User: What is the target, and where does the binder sit?

The target sequence: MAALDTSVDAAIDAFRDGRPVLVHDFADREGEVDIVYPARSVTPADVARMRSDAGGLICVALSHEVATAFDLPFLVDELDHPAADGGDLGYDSRSSFSLPVNHRDTYTGITDDDRARTIAELGHAAADPDNTDFAAEFRAPGHVHVLRAAPSLADRKGHTELGIALAAAADREPAAVVCEMLDEETGGARSVADARAYADRHDLVFVEGAALVDELA

The starting binder: GRRRRFGRRSREYRAQLRLKLLFMLDFDLAELDAAQNDPEYRERYTPKDVERIREEINFYRRRLRRF

Predicted structure:
């Protein structure tokens, strides 16, 4: 059907223009919808939207190559706790979370202005990672979560990797915001139907993660 | 067969999610304490900043109750 093919193209066009996209994950993973932004274009108004309309954690996904260049760890590997000893886990079984950070030019790091600054600066840094001194620009801990994407969609198909794949297809730097859309009443994931209605009301693209995998993997 | 690998994958994800939530809760509680009791931090944090930290603490506590 033409609508499915055009949804991936529309998502790429939206990302290219700095606009967000709603992405629905596979049912056999988390089965949730995230609002996804190209990181470099995020504004304080975008942070306010994520806080008020989505409600999930505001995370910046970095590509595998960028995260490696920044020497960013997986958070669980740095915890000195018996519960964190999971052995050798593959990318598909491992949490993507790295350090939470603030950009050093922010004040408290928690305001919409400060989080937008941290997010946009992560996007800026991702465009030229080999010339970035991450510790000189960012400090941990902070109020923006960083995620390490797996090397490819073949390795992992979460929102982290889907966001990076979208950024790549849109010819943008390899940094994407992912923020889960929650149901305010239950505190759990917002239904797909409600997320689609939100996209329609706000003139946003809604795309299936499976369609992204089929076209971009 | 209907619920083949959901239980194990789900437990592993929940365990990792729980650890992340505990780490972030600890960070926010330490930040809140500093914002209230450390003179250097109190000058930096407005009442709105403190409110946002409390909202995050409440979010993490609610999510942790599901474990």
């Amino acid at each position: 059907m033409a609508a499915l093919d055009t949804s991936v193209d529309a998502a790429i066009d939206a990302f290219r223009d700095g606009r967000p996209v709603l992405v629905h994950d596979f049912a056999d993973r988390e089965g949730e919808v995230d609002i996804v932004y190209p990181a470099r274009s995020v504004t304080p108004a975008d942070v306010a939207r994520m806080r008020s309309d989505a409600g999930g954690l505001i995370c910046v996904a970095l590509s595998h190559e960028v995260a490696t260049a920044f020497d960013l760890p997986f958070l669980v590997d740095e915890l000195d706790h018996p519960a964190a000893d999971g052995g050798d886990l593959g990318y598909d079984s491992r949490s993507s979370f790295s350090l939470p950070v603030n950009h050093r030019d922010t004040y408290t790091g928690i305001t919409d202005d400060d989080r937008a600054r941290t997010i946009a600066e992560l996007g800026h840094a991702a465009a030229d990672p080999d010339n970035t001194d991450f510790a000189a620009e960012f400090r941990a801990p902070g109020h923006v979560h960083v995620l390490r994407a797996a090397p490819s969609l073949a390795d992992r198909k979460g929102h982290t990797e889907l966001g990076i794949a979208l950024a790549a297809a849109a010819d943008r730097e390899p940094a994407a915001v992912v923020c889960e859309m929650l149901d305010e009443e239950t505190g759990g994931a917002r239904s797909v139907a409600d997320a689609r209605a939100y996209a329609d009301r706000h003139d946003l693209v809604f795309v299936e993660g499976a369609a992204l995998v089929d076209e971009l993997a | 067969g209907r619920r083949r690998r959901f239980g194990r994958r789900s437990r592993e994800y929940r365990a990792q999610l729980r650890l992340k939530l505990l780490f972030m809760l600890d960070f926010d509680l330490a930040e809140l304490d500093a914002a209230q009791n450390d003179p250097e931090y109190r000058e930096r944090y407005t009442p709105k900043d403190v409110e946002r930290i409390r909202e995050e603490i409440n979010f993490y506590r609610r999510r942790l109750r599901r474990f």

Reply: The target is 3,4-dihydroxy-2-butanone 4-phosphate synthase, an enzyme of riboflavin biosynthesis. Its site is mostly loops, with nonpolar L57, F97, P100 and I110 among polar residues such as T108 and H143. The binder is a 67-residue, three-helix minibinder. Every structure and outcome here is computed, not measured.

User: What does the first trial, G7S, do?

Reply: Binder G7 sits in a loop, with no stable hold on the target. The mutant scores level with the incumbent, the best design so far, so the starting sequence stays. Serine finds no steady partner either.

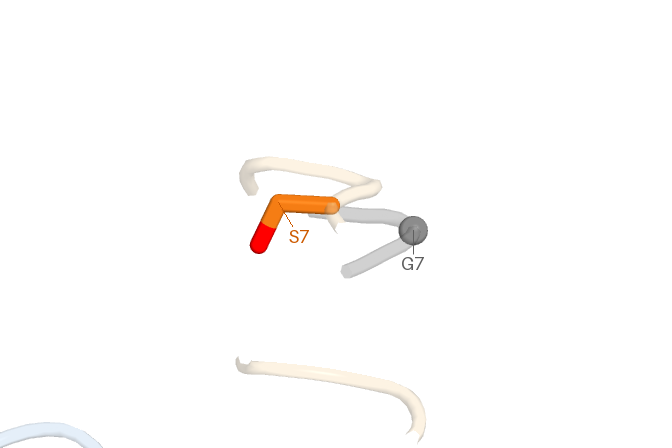
G7S, with no target residue near enough to draw; close-ups show old side chains gray, new ones orange and target residues blue. The close-ups each come from a single predicted structure, whose polar contacts are dashed; a bond that most other predictions lack is treated as absent in the text.

User: And R9S+R44Y?

Reply: R9, in helix 1, lies near the target's like-charged R29, while R44, in helix 2, rests on target Y107 and hydrogen-bonds to its backbone. The pair comes out behind in the prediction, with no reliable placement. Losing the R44 contact may outweigh any relief from repulsion.

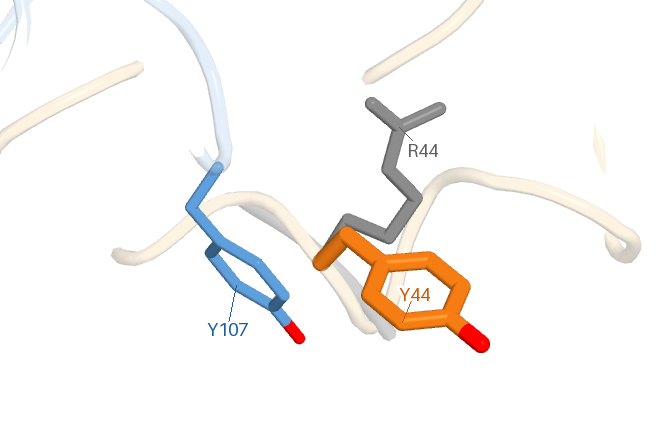
R44Y beside target Y107, overlaid on the earlier pose.

User: What about D28Y?

Reply: The binder's D28, in helix 1, only grazes target H143. This mutation scores below the incumbent and leaves the binding mode uncertain. So faint a contact does not explain that.

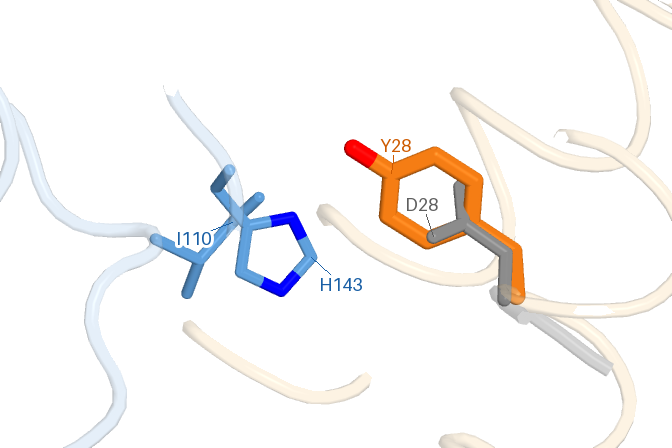
D28Y near target I110 and H143, overlaid on the earlier pose.

User: How does F6L+F23M+Y45V+R52E fare?

Reply: In the binder's loops, F6 brushes target D28 and Y45 leans on target T108. F23, in helix 1, covers target L75, L79 and P100. R52, in helix 3, lies against target R51 and I110 and forms a salt bridge with D112. The set comes out behind, lacking a dependable pose, and no single mutation can be blamed.

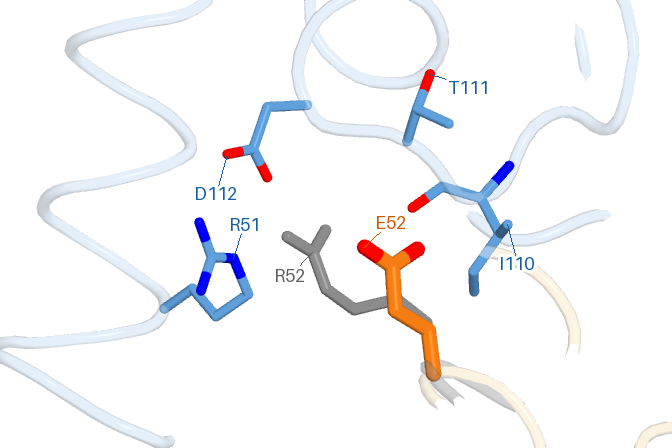
R52E among target R51, I110, T111 and D112, overlaid on the earlier pose.

User: And R9L+Y13D+E31N+Y45Q?

Reply: R9 neighbors target R29 and Y45 meets T108. Along helix 1, Y13 skims target R156 and E31 hydrogen-bonds to H143. The variant scores below the incumbent and cannot be placed with confidence, perhaps because the H143 and T108 contacts suffer.

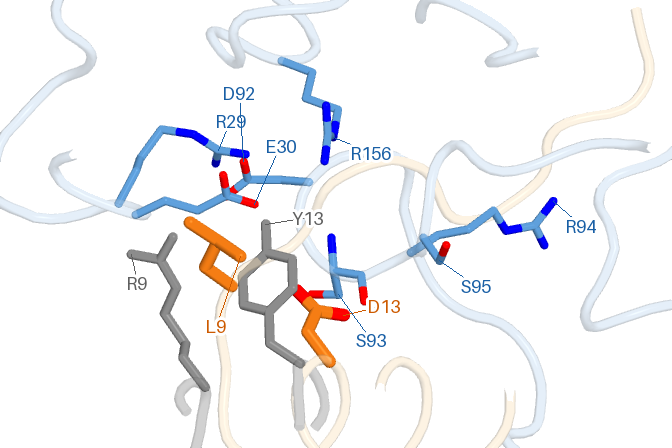
R9L+Y13D near target R29, D92 and R156, overlaid on the earlier pose.

User: What happens with E12Y+F27W?

Reply: Both are in helix 1, where E12 has no lasting partner and F27 lies across target P141, G142 and H143. The prediction puts this pair behind, with no settled pose. Tryptophan may be too bulky for that loop, though it is not tested alone.

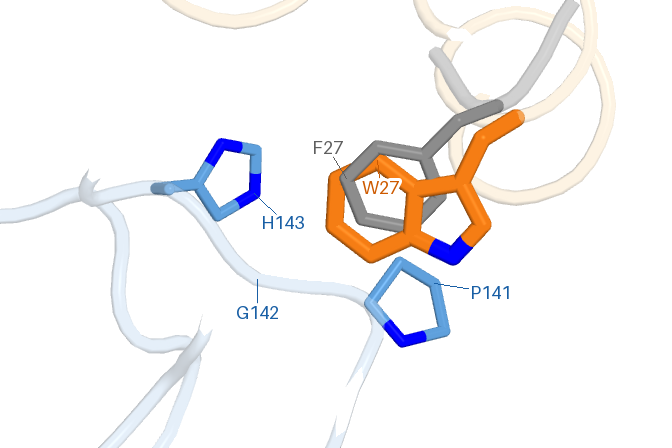
F27W with target P141, G142 and H143.

User: And E12L+K20L+F27S+D49F?

Reply: Besides E12 and F27, this changes K20, which reaches from helix 1 to target L75 and F97, and D49, which reaches from helix 3 to target T108 and I110. It scores below the incumbent, and its placement is unclear. Losing the F27 ring is one plausible cause.

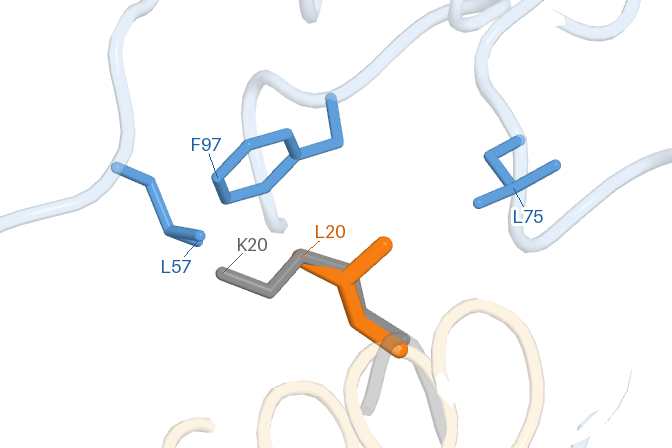
K20L near target L57, L75 and F97, overlaid on the earlier pose.

User: What about F23Y+F27W+Y60P+R66N?

Reply: F23 and F27 cover the patch around target P100 and P141. In helix 3, Y60 touches target L57 and R66 hydrogen-bonds to the backbone of T186. The combination comes out behind, without a trustworthy pose. Proline may disrupt the helix, and the larger rings may fit poorly.

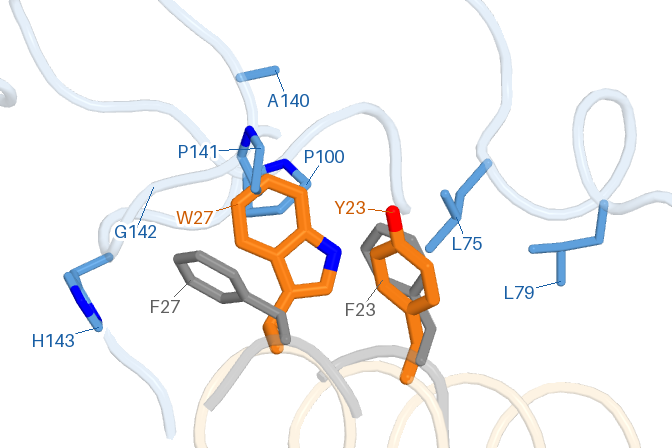
F23Y+F27W near target L75, P100 and H143, overlaid on the earlier pose.

User: And F23M+Y45Q?

Reply: F23 sits on target L75, L79 and P100, and Y45 on T108. The incumbent scores above this mutant, which finds no convincing position. Flexible side chains may substitute poorly for one or both flat rings.

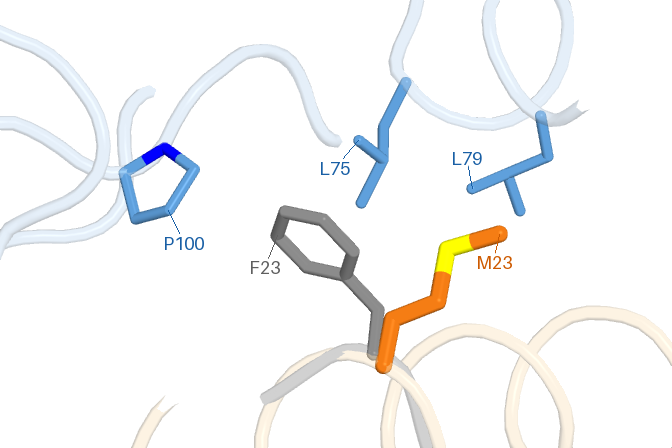
F23M against target L75, L79 and P100, overlaid on the earlier pose.

User: How about F23L+F27K?

Reply: These rings span the target's surface from L75 to H143. Replacing them comes out behind in the prediction, and no clear pose emerges. A smaller side chain and a charged one probably cover this largely nonpolar patch less well.

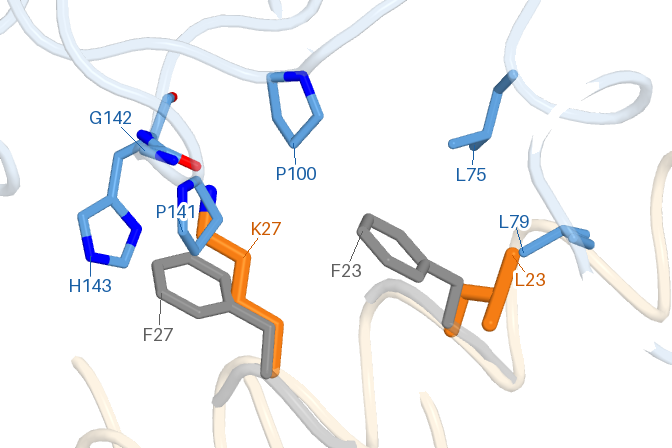
F23L+F27K near target L75, P100 and H143, overlaid on the earlier pose.

User: What does R52M do?

Reply: Binder R52 touches target I110 and pairs with D112, but also lies against the positive R51. The mutant scores far above the incumbent and replaces it. M52 nestles against target R51, I110 and T111, and binder D49 gains a hydrogen bond to T108. Removing repulsion while keeping a long side chain for packing seems worth more than the salt bridge.

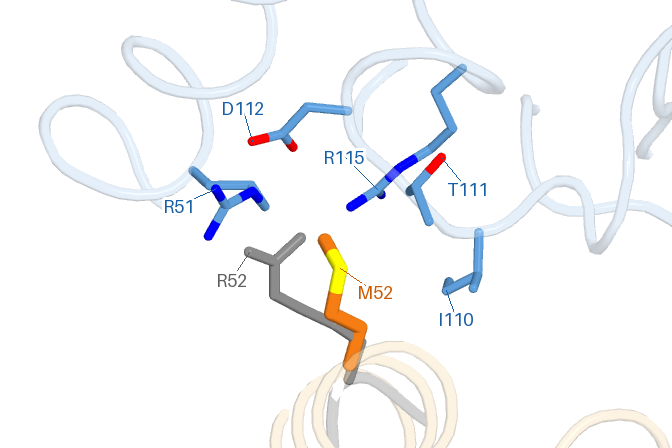
R52M among target R51, I110, T111, D112 and R115.

User: And F6W+K20A on that background?

Reply: Here F6 has no stable contact, while K20 touches target L75, F97 and H145, hydrogen-bonding to the histidine. The pair comes out ahead and is carried forward. The binder shifts: A20 sits on target F97, and W6 grazes target A27 and D28. Binder A15, Q16 and L19 gain contacts with target L89, S96 and V76 respectively, while binder R9 and Y13 lose some. Alanine may let helix 1 settle closer, but neither mutation is isolated.

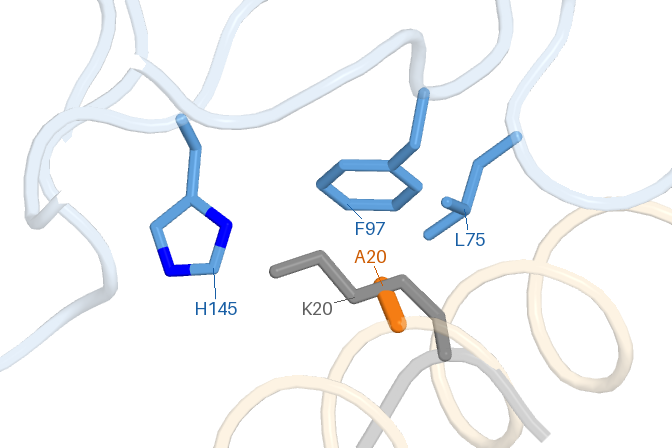
K20A with target L75, F97 and H145.

User: What about M52V?

Reply: M52 contacts target R51, I110 and T111. Valine scores below it, so methionine stays. The pose shifts, V52 reaches only I110, and binder D49 loses its T108 hydrogen bond and I110 contact. Being uncharged is apparently not enough, and reach probably matters too.

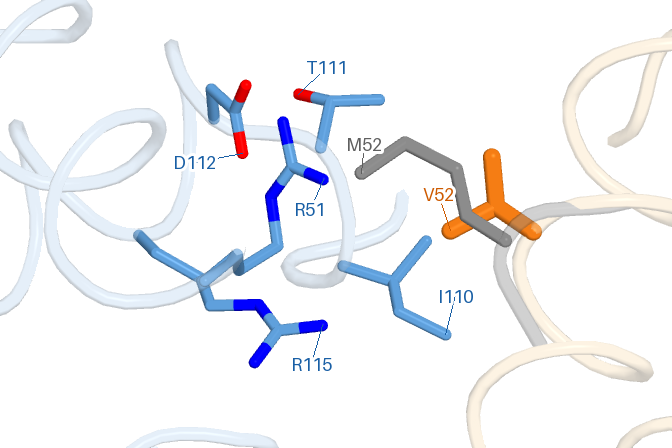
M52V among target R51, I110 and T111.

User: And L19V?

Reply: L19, in helix 1, rests on target V76, L79 and A84. The prediction is about even, leaving the incumbent in place. V19 keeps V76 and L79, while binder A15 parts from target L89, suggesting that the lost contacts matter little.

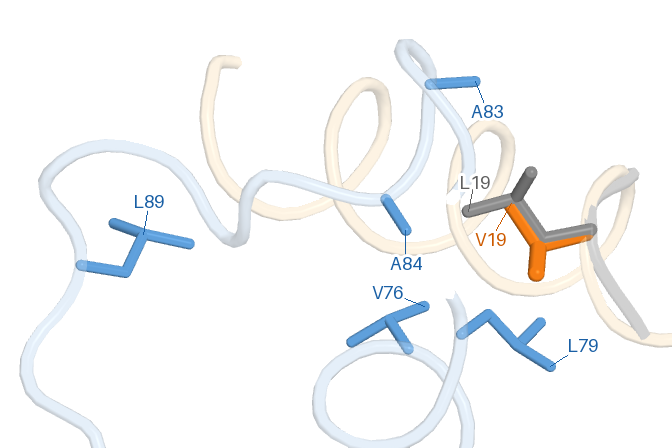
L19V near target V76, L79, A84 and L89.

User: How does Q16D+L19V+D28Y+D49I fare?

Reply: Q16 hydrogen-bonds to target S96, L19 sits as before, and binder D28 brushes H143. D49 touches target T108 and I110, hydrogen-bonding to the threonine. This set comes out ahead and becomes the incumbent. Y28 lies against target I110 and H143, I49 against T108 and I110, and V19 against L75, V76 and L79, while D16 makes only glancing contact. Binder E56 loses its H143 hydrogen bond, and M52 leaves target R51. More nonpolar cover around I110 may help. Yet D28Y alone falls behind on the starting design, so any benefit from it seems to depend on context.

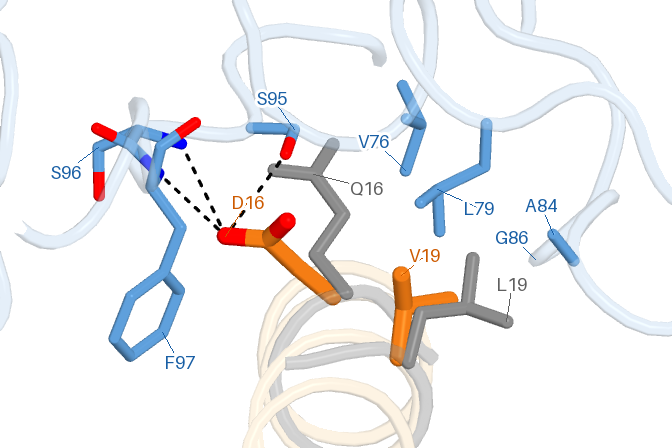
Q16D+L19V near target V76, L79, S96 and F97.

User: And F23M+M24I+F27N+Y45T?

Reply: F23 and F27 hold their patch, now both touching target P141. Between them M24 meets target P100 and H145, while Y45 remains on T108. The variant scores far below the incumbent, with no reliable pose. It probably strips too much packing from the middle of the interface.

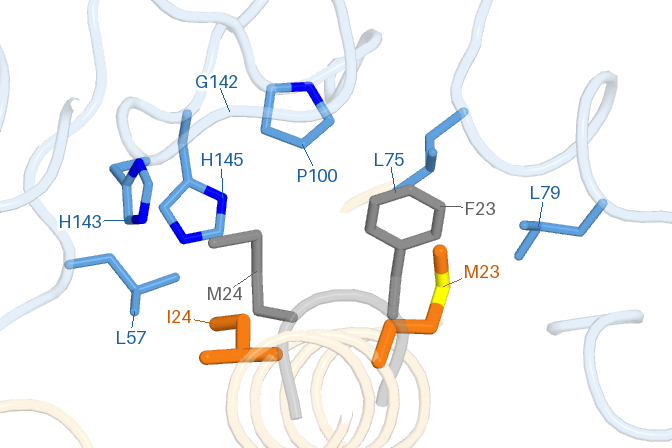
F23M+M24I near target L75, P100 and H145, overlaid on the earlier pose.

User: What about Y13F+L21I?

Reply: In helix 1, Y13 skims target E180 and L21 touches L57. The result is roughly a tie, and the incumbent stays. F13 gains target S96, F97 and L147, but I21 nearly loses L57, so the effects may cancel.

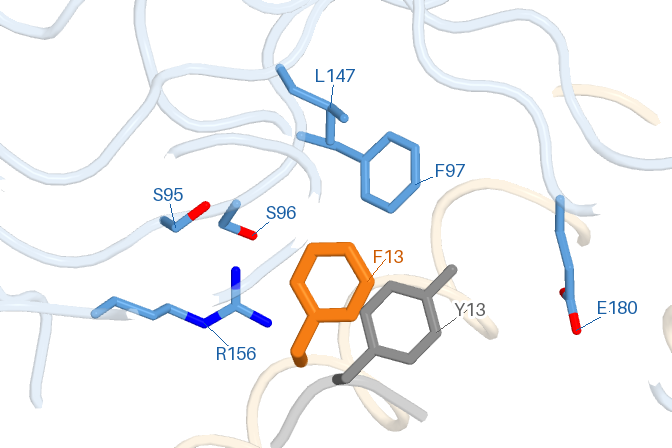
Y13F near target S96, F97, L147 and E180.

User: And F23I+E43L+I53Y+Y60L?

Reply: F23 covers target L75, L79, P100 and P141, and E43, in helix 2, grazes Y107. In helix 3, I53 meets target I110, while Y60 rests on L57 and hydrogen-bonds to H145. The set comes out far behind in the prediction. I23 retains only L75, L60 has no steady partner, and L43 still just brushes Y107. Y53 keeps I110 and hydrogen-bonds to H143, but binder E31 loses its own bond there. Losing the rings at 23 and 60 is a likely cause.

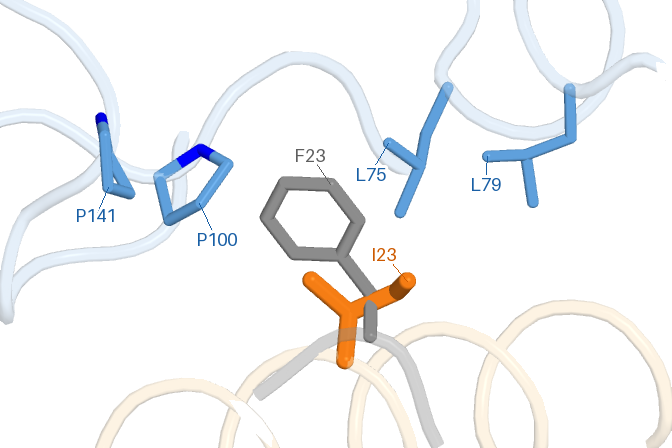
F23I with target L75, L79, P100 and P141.

User: Which design is best overall?

Reply: The one carrying F6W+Q16D+L19V+K20A+D28Y+D49I+R52M, which scores far above the start and has a confidently predicted interface.

Its sequence: GRRRRWGRRSREYRADLRVALLFMLDFYLAELDAAQNDPEYRERYTPKIVEMIREEINFYRRRLRRF

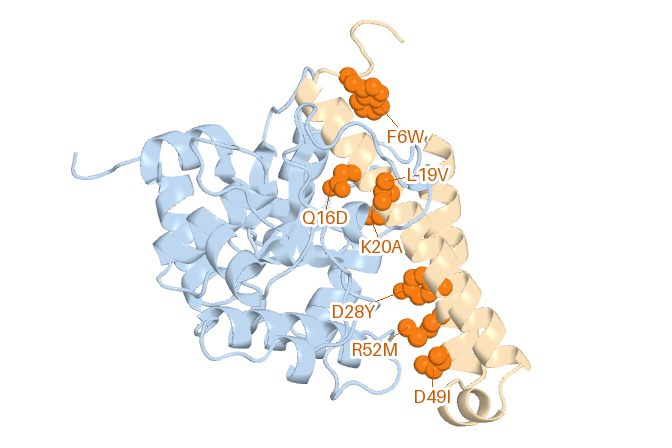
The final complex, with the target pale blue, the binder pale orange and mutated side chains as orange spheres.

User: What does this target want from a binder?

Reply: The predictions favor a broad nonpolar face. On helix 1, F23, M24 and F27 cover the target around L75, P100 and P141, with a small A20 against F97 and either leucine or valine at 19. Binder Y28, I49, M52 and I53 surround target I110, and the clearest single lesson is a long, uncharged side chain at 52. Polar links complete the modelled interface: binder E31 to target H143, Y60 to H145, E56 to R115 and R63 to E180.

The predictions argue against arginine at 52, beside the target's R51, and against shortening that position to valine. They also disfavor replacing the binder's F23, F27, Y45 or Y60, although that evidence comes entirely from combined mutations.